A lysine in a helix of the target, flanked by an arginine on one side and a serine on the other, offered a positively charged foothold to an antibody Fv. The target was an HTH luxR-type domain-containing protein from Bacteroidota, possibly a single domain of it. Every structure and outcome here came from computation, with nothing measured.

Target: MYTGRYWVHLNMHHIPFSAPSVIVFNQRELMILNMIAEGLTNKEIGEKVFSSKRTVDSIRISMLRKSKSRNTAALIACSFRLGILT

Starting Fv (VH and VL): VH: EVQLEESGPELVRPGTSVKISCKASGYTFTDHTIGWVKQRPGHGFEWIGDILIGDGIVTNNEKFRGKAILTADTSSSTAYMQLSSLTSEDSAVYFCARLHRFIDALDYWGQGTSVTVSS VL: DIVLTQAAFSNPVTLGASASISCRSSKSLVDDDGDTWLYWYLQKPGQSPQLLIYQVSNLHSGAPDRFSGSGSGTDFTLRISRVEAEDVGVYYCAQELNLPLTFGGGTKLEIK

Numbering ran sequentially along each chain, and residues not marked heavy-chain or light-chain belong to the target. At the start, the lysine, K53, formed salt bridges with light-chain D31, D33 and D35 in CDR-L1. CDR-H3 lay along the F50–S52 loop, while CDR-H2 faced R28 and the helix bearing T55, I59 and S62. Each mutant was compared with the template, the best design up to that point.

Heavy-chain F102L and D104N, together with light-chain D35Y, made the modelled interface deteriorate sharply. The phenylalanine had rested on F50 and S51, the heavy-chain aspartate had hydrogen-bonded to S52 and touched R54, and the light-chain aspartate had paired with K53. The mutant could not be placed reliably, and no single change could be blamed.

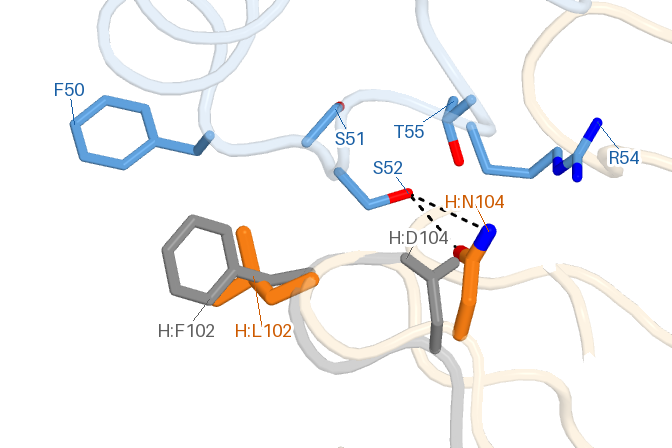
Heavy-chain F102L and D104N near F50, S51, S52, R54 and T55, with old side chains gray, new ones orange and target residues blue. Each close-up shows one of several predicted models, with close polar atoms joined by dashes; a bond that most other predictions lack is treated as absent in the text.

Light-chain W37Y left the score about level. Tryptophan had lain against K53 and R54, whereas tyrosine only grazed K53. Light-chain D35 lost its salt bridge and light-chain E96 its backbone hydrogen bond to R54, but heavy-chain D50 paired with R54, perhaps in compensation. The template was kept.

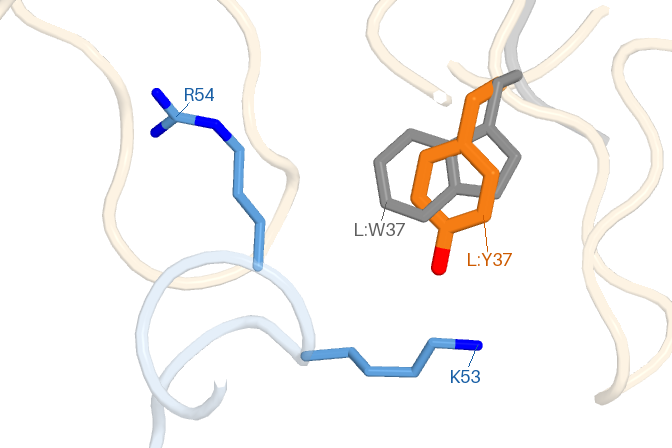
Light-chain W37Y beside K53 and R54.

Light-chain L97Y, in CDR-L3, made no appreciable difference. Both side chains merely brushed R54, so the added ring apparently found little to engage, and it was not adopted.

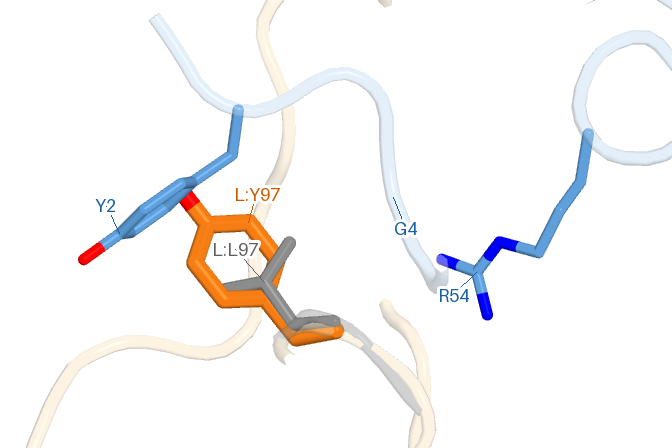
Light-chain L97Y with Y2, G4 and R54, the old binder overlaid on the new pose.

Heavy-chain L52H was inferior by the score. Leucine had covered T55 and I59 from CDR-H2, while histidine made only glancing contact with R28 and T55. Heavy-chain F102 also came away from S51. A polar ring probably suited this partly hydrophobic surface less well.

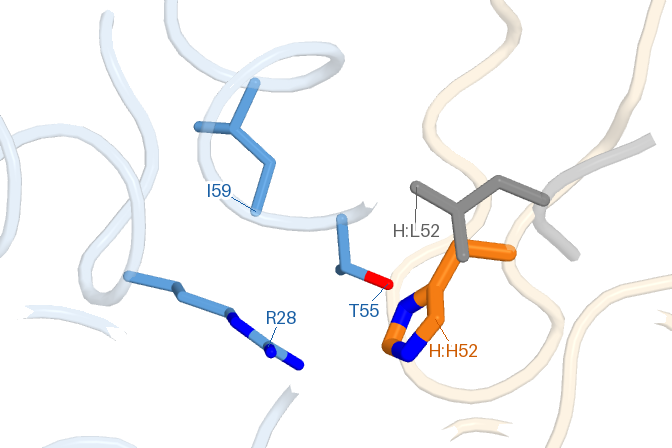
Heavy-chain L52H with R28, T55 and I59.

With light-chain D33N the modelled interface deteriorated. Asparagine kept the size of the aspartate but dropped the charge that had paired with K53. No dependable pose emerged, so the importance of that charge was an inference.

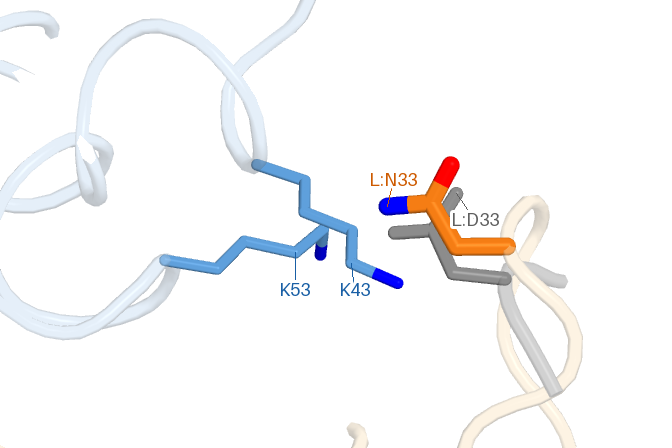
Light-chain D33N near K43 and K53.

Light-chain D33Q was also inferior to the template. Glutamine settled against T41 and K43, giving up the K53 salt bridge, and light-chain E96 lost its backbone bond to R54. The failure of both neutral amides suggested that this position needed a negative charge.

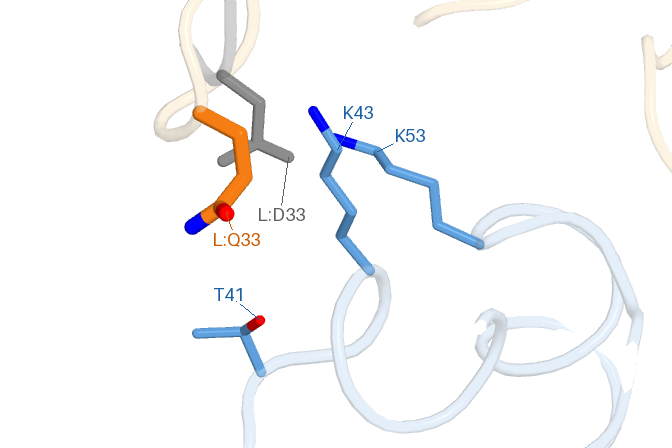
Light-chain D33Q among T41, K43 and K53.

Light-chain W37E scored much like the template, which stayed in place. The tryptophan's packing on K53 and R54 gave way to a faint contact with K53, and the heavy-chain R101 backbone lost a hydrogen bond to S52. The large ring seemed dispensable, yet the new acid formed no salt bridge despite its basic neighbours.

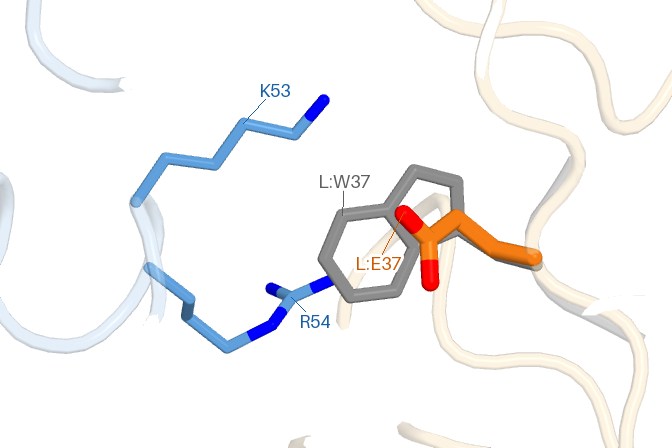
Light-chain W37E beside K53 and R54.

Heavy-chain L52T caused the modelled interface to deteriorate. The shorter threonine held no lasting contact with T55 or I59. Around R54, heavy-chain D50 and light-chain L101 moved in as light-chain W37 and E96 let go, and heavy-chain R65 neared the like-charged target R65. As with histidine, losing leucine's nonpolar packing was the likely cost.

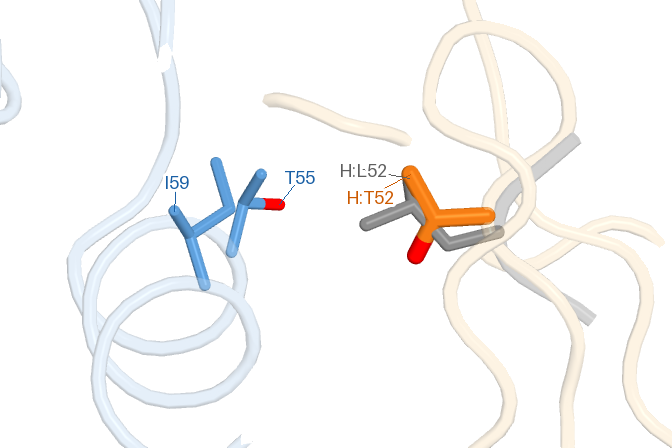
Heavy-chain L52T opposite T55 and I59.

Heavy-chain D55E was superior by the score and became the template. Aspartate had reached only R28. Glutamate, longer by a methylene, kept that salt bridge, hydrogen-bonded to N26 and lay against E29 and I59. Heavy-chain R101 gave up its bond to the F50 backbone but nestled against R28, S51 and T55. The extra reach plausibly let the acid engage more of the site.

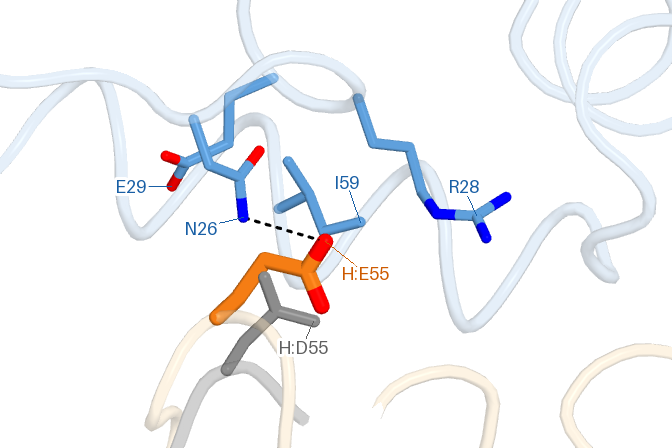
Heavy-chain D55E with N26, R28, E29 and I59.

The modelled interface improved with heavy-chain R101Q, which was carried forward. This CDR-H3 arginine had placed its positive charge close to R28. Glutamine hydrogen-bonded to R28 instead, and to the F50 backbone, while retaining the bond to S51 and the main-chain bonds to S52 and T55. The heavy-chain D31 backbone also reached R28. Relief of charge repulsion probably contributed.

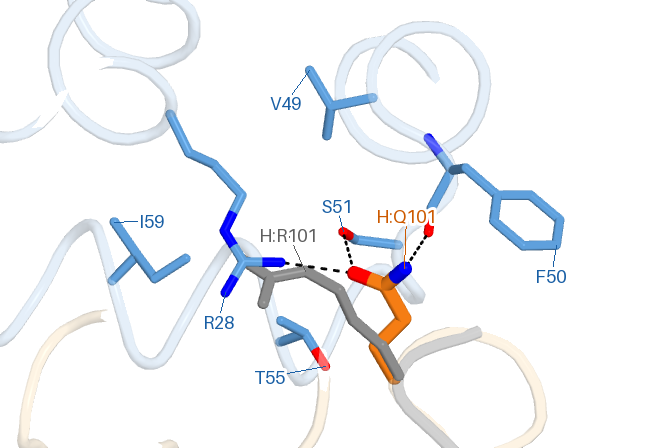
Heavy-chain R101Q among R28, V49, F50, S51, T55 and I59.

Heavy-chain H100V and F102Y, combined with light-chain L97Y, were inferior by the score. Neither histidine nor valine engaged the target steadily, and the light-chain tyrosine lost leucine's faint touch on R54. Where phenylalanine had packed on F50 and S51, tyrosine only skimmed the loop, and heavy-chain Q101 lost bonds to F50 and T55. A looser fit on the loop was plausible, but the changes were not separated.

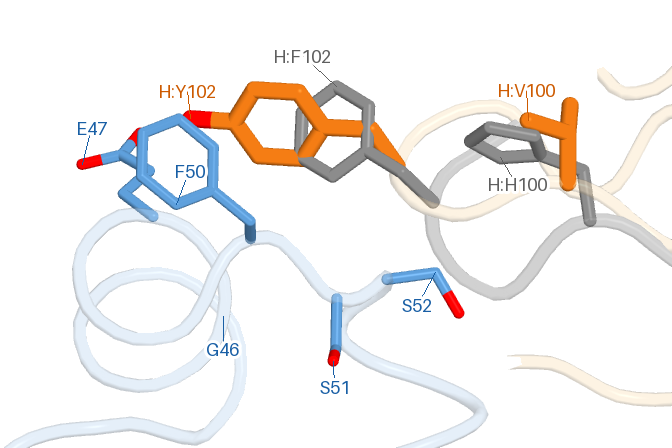
Heavy-chain F102Y and H100V near G46, E47, F50, S51 and S52.

The reversion heavy-chain E55D was far inferior to the template. The R28 salt bridge survived, but the contacts with N26, E29 and I59 vanished. Heavy-chain G54 lost its backbone bond to N26, and heavy-chain Q101 lost bonds to F50 and S52. Charge without sufficient length was evidently not enough.

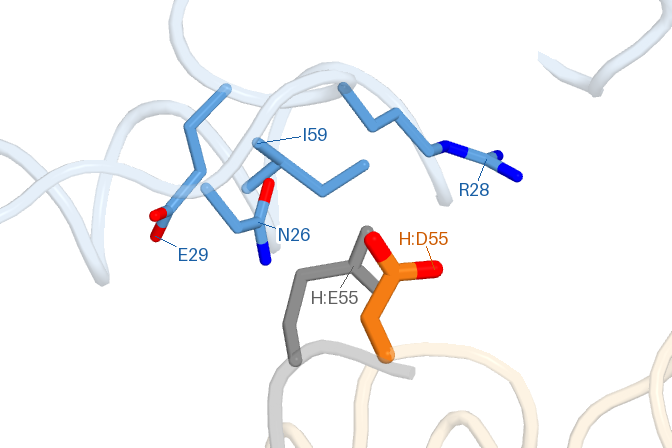
Heavy-chain E55D with N26, R28, E29 and I59.

Heavy-chain G54K left the score essentially unchanged and was set aside. Glycine's backbone bond to N26 was exchanged for lysine packing on R28. Heavy-chain L52 gained contact with T55, while heavy-chain D31 and Q101 lost bonds to R28 and F50. The contacts did not explain why a positive charge was tolerated here.

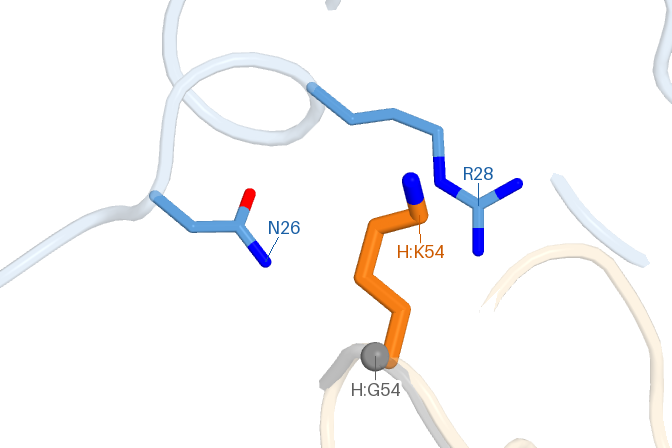
Heavy-chain G54K beside N26 and R28.

Under heavy-chain E55N the modelled interface deteriorated greatly. Asparagine, both shorter and neutral, kept only the packing on I59, losing the R28 salt bridge and the contacts with N26 and E29. Together with the aspartate result, this pointed to glutamate's reach as essential, with its charge probably helping.

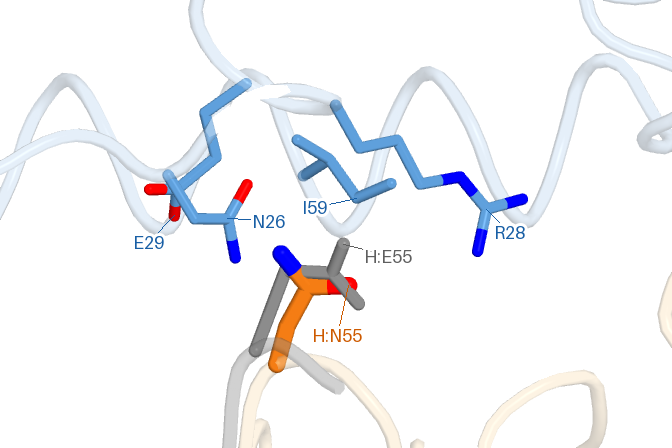
Heavy-chain E55N with N26, R28, E29 and I59.

Heavy-chain H100E and I103D with light-chain W37Y proved superior by the score, and all three entered the template. Neither CDR-H3 position touched the target steadily, before or after. Tyrosine traded tryptophan's packing on R54 for a hydrogen bond to K53. Heavy-chain D50 paired with R54, and heavy-chain L52 and I57 gained packing on T55 and S58, although some hydrogen bonds to N26 and R28 were lost. The added acids may have complemented the basic site from a distance. The tyrosine alone had been neutral on an earlier template, but no individual change could be credited.

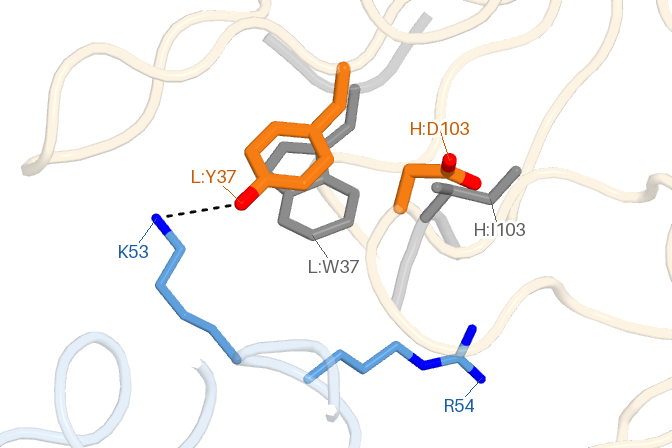
Light-chain W37Y and heavy-chain I103D near K53 and R54.

Light-chain L99Q neither raised nor lowered the score appreciably, so leucine remained. It had only grazed R54 from CDR-L3, and glutamine made no persistent contact, as expected of a peripheral position.

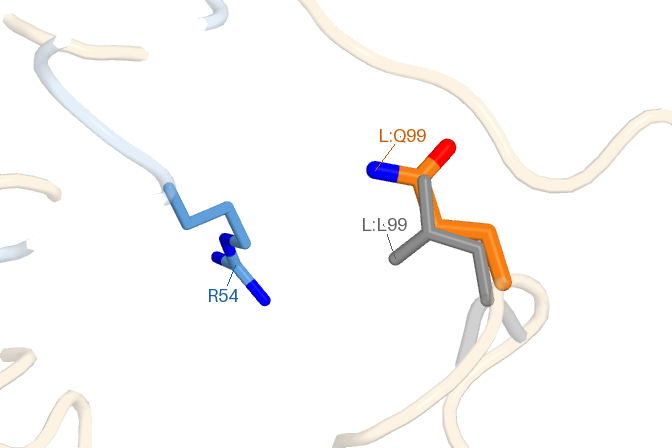
Light-chain L99Q near R54.

Light-chain D31G was inferior by the score. Glycine removed a salt bridge to K53, and light-chain D33 slipped off K43. Light-chain D32 paired with K53 instead but apparently could not make up the loss, possibly because glycine also loosened the loop.

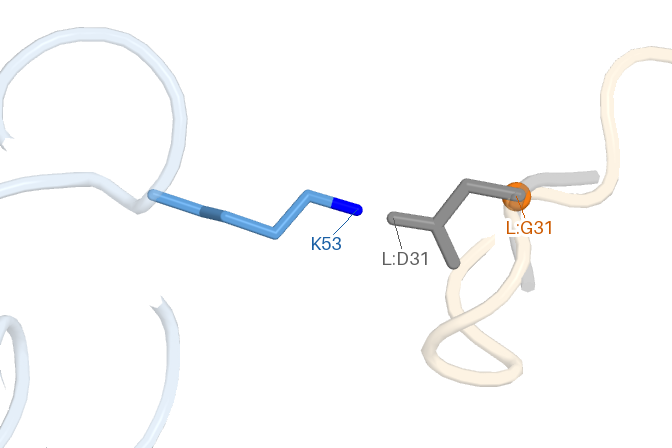
Light-chain D31G beside K53.

The best design therefore carried heavy-chain D55E, H100E, R101Q and I103D with light-chain W37Y. It was far superior to the start by the score, and its interface was predicted with confidence.

Final Fv: VH: EVQLEESGPELVRPGTSVKISCKASGYTFTDHTIGWVKQRPGHGFEWIGDILIGEGIVTNNEKFRGKAILTADTSSSTAYMQLSSLTSEDSAVYFCARLEQFDDALDYWGQGTSVTVSS VL: DIVLTQAAFSNPVTLGASASISCRSSKSLVDDDGDTYLYWYLQKPGQSPQLLIYQVSNLHSGAPDRFSGSGSGTDFTLRISRVEAEDVGVYYCAQELNLPLTFGGGTKLEIK

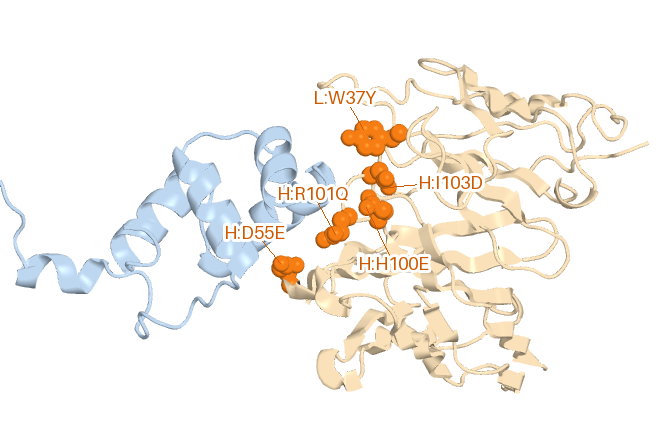
The whole final complex, with the target pale blue, the binder pale orange and side chains that differ from the start as orange spheres.

Overall, the predictions favored an acidic binder with well-placed nonpolar packing. K53 called for the carboxylates of light-chain D31, D33 and D35, the last never tested alone, and heavy-chain D50 paired with R54 in the final model. The patch around N26 and R28 preferred a long acid, heavy-chain E55, with neutral heavy-chain Q101 nearby and its backbone bonded to S52. The helix from T55 to S62 was covered by the aliphatic heavy-chain L52 and I57. On the loop, heavy-chain F102 rested on F50 and heavy-chain D104 bonded to S52, though both were changed only in combinations. Light-chain positions 37, 97 and 99 tolerated the substitutions tried. The predictions argued against removing the acids at K53, shortening heavy-chain E55, putting polar side chains at heavy-chain position 52, and keeping arginine at heavy-chain position 101 beside R28.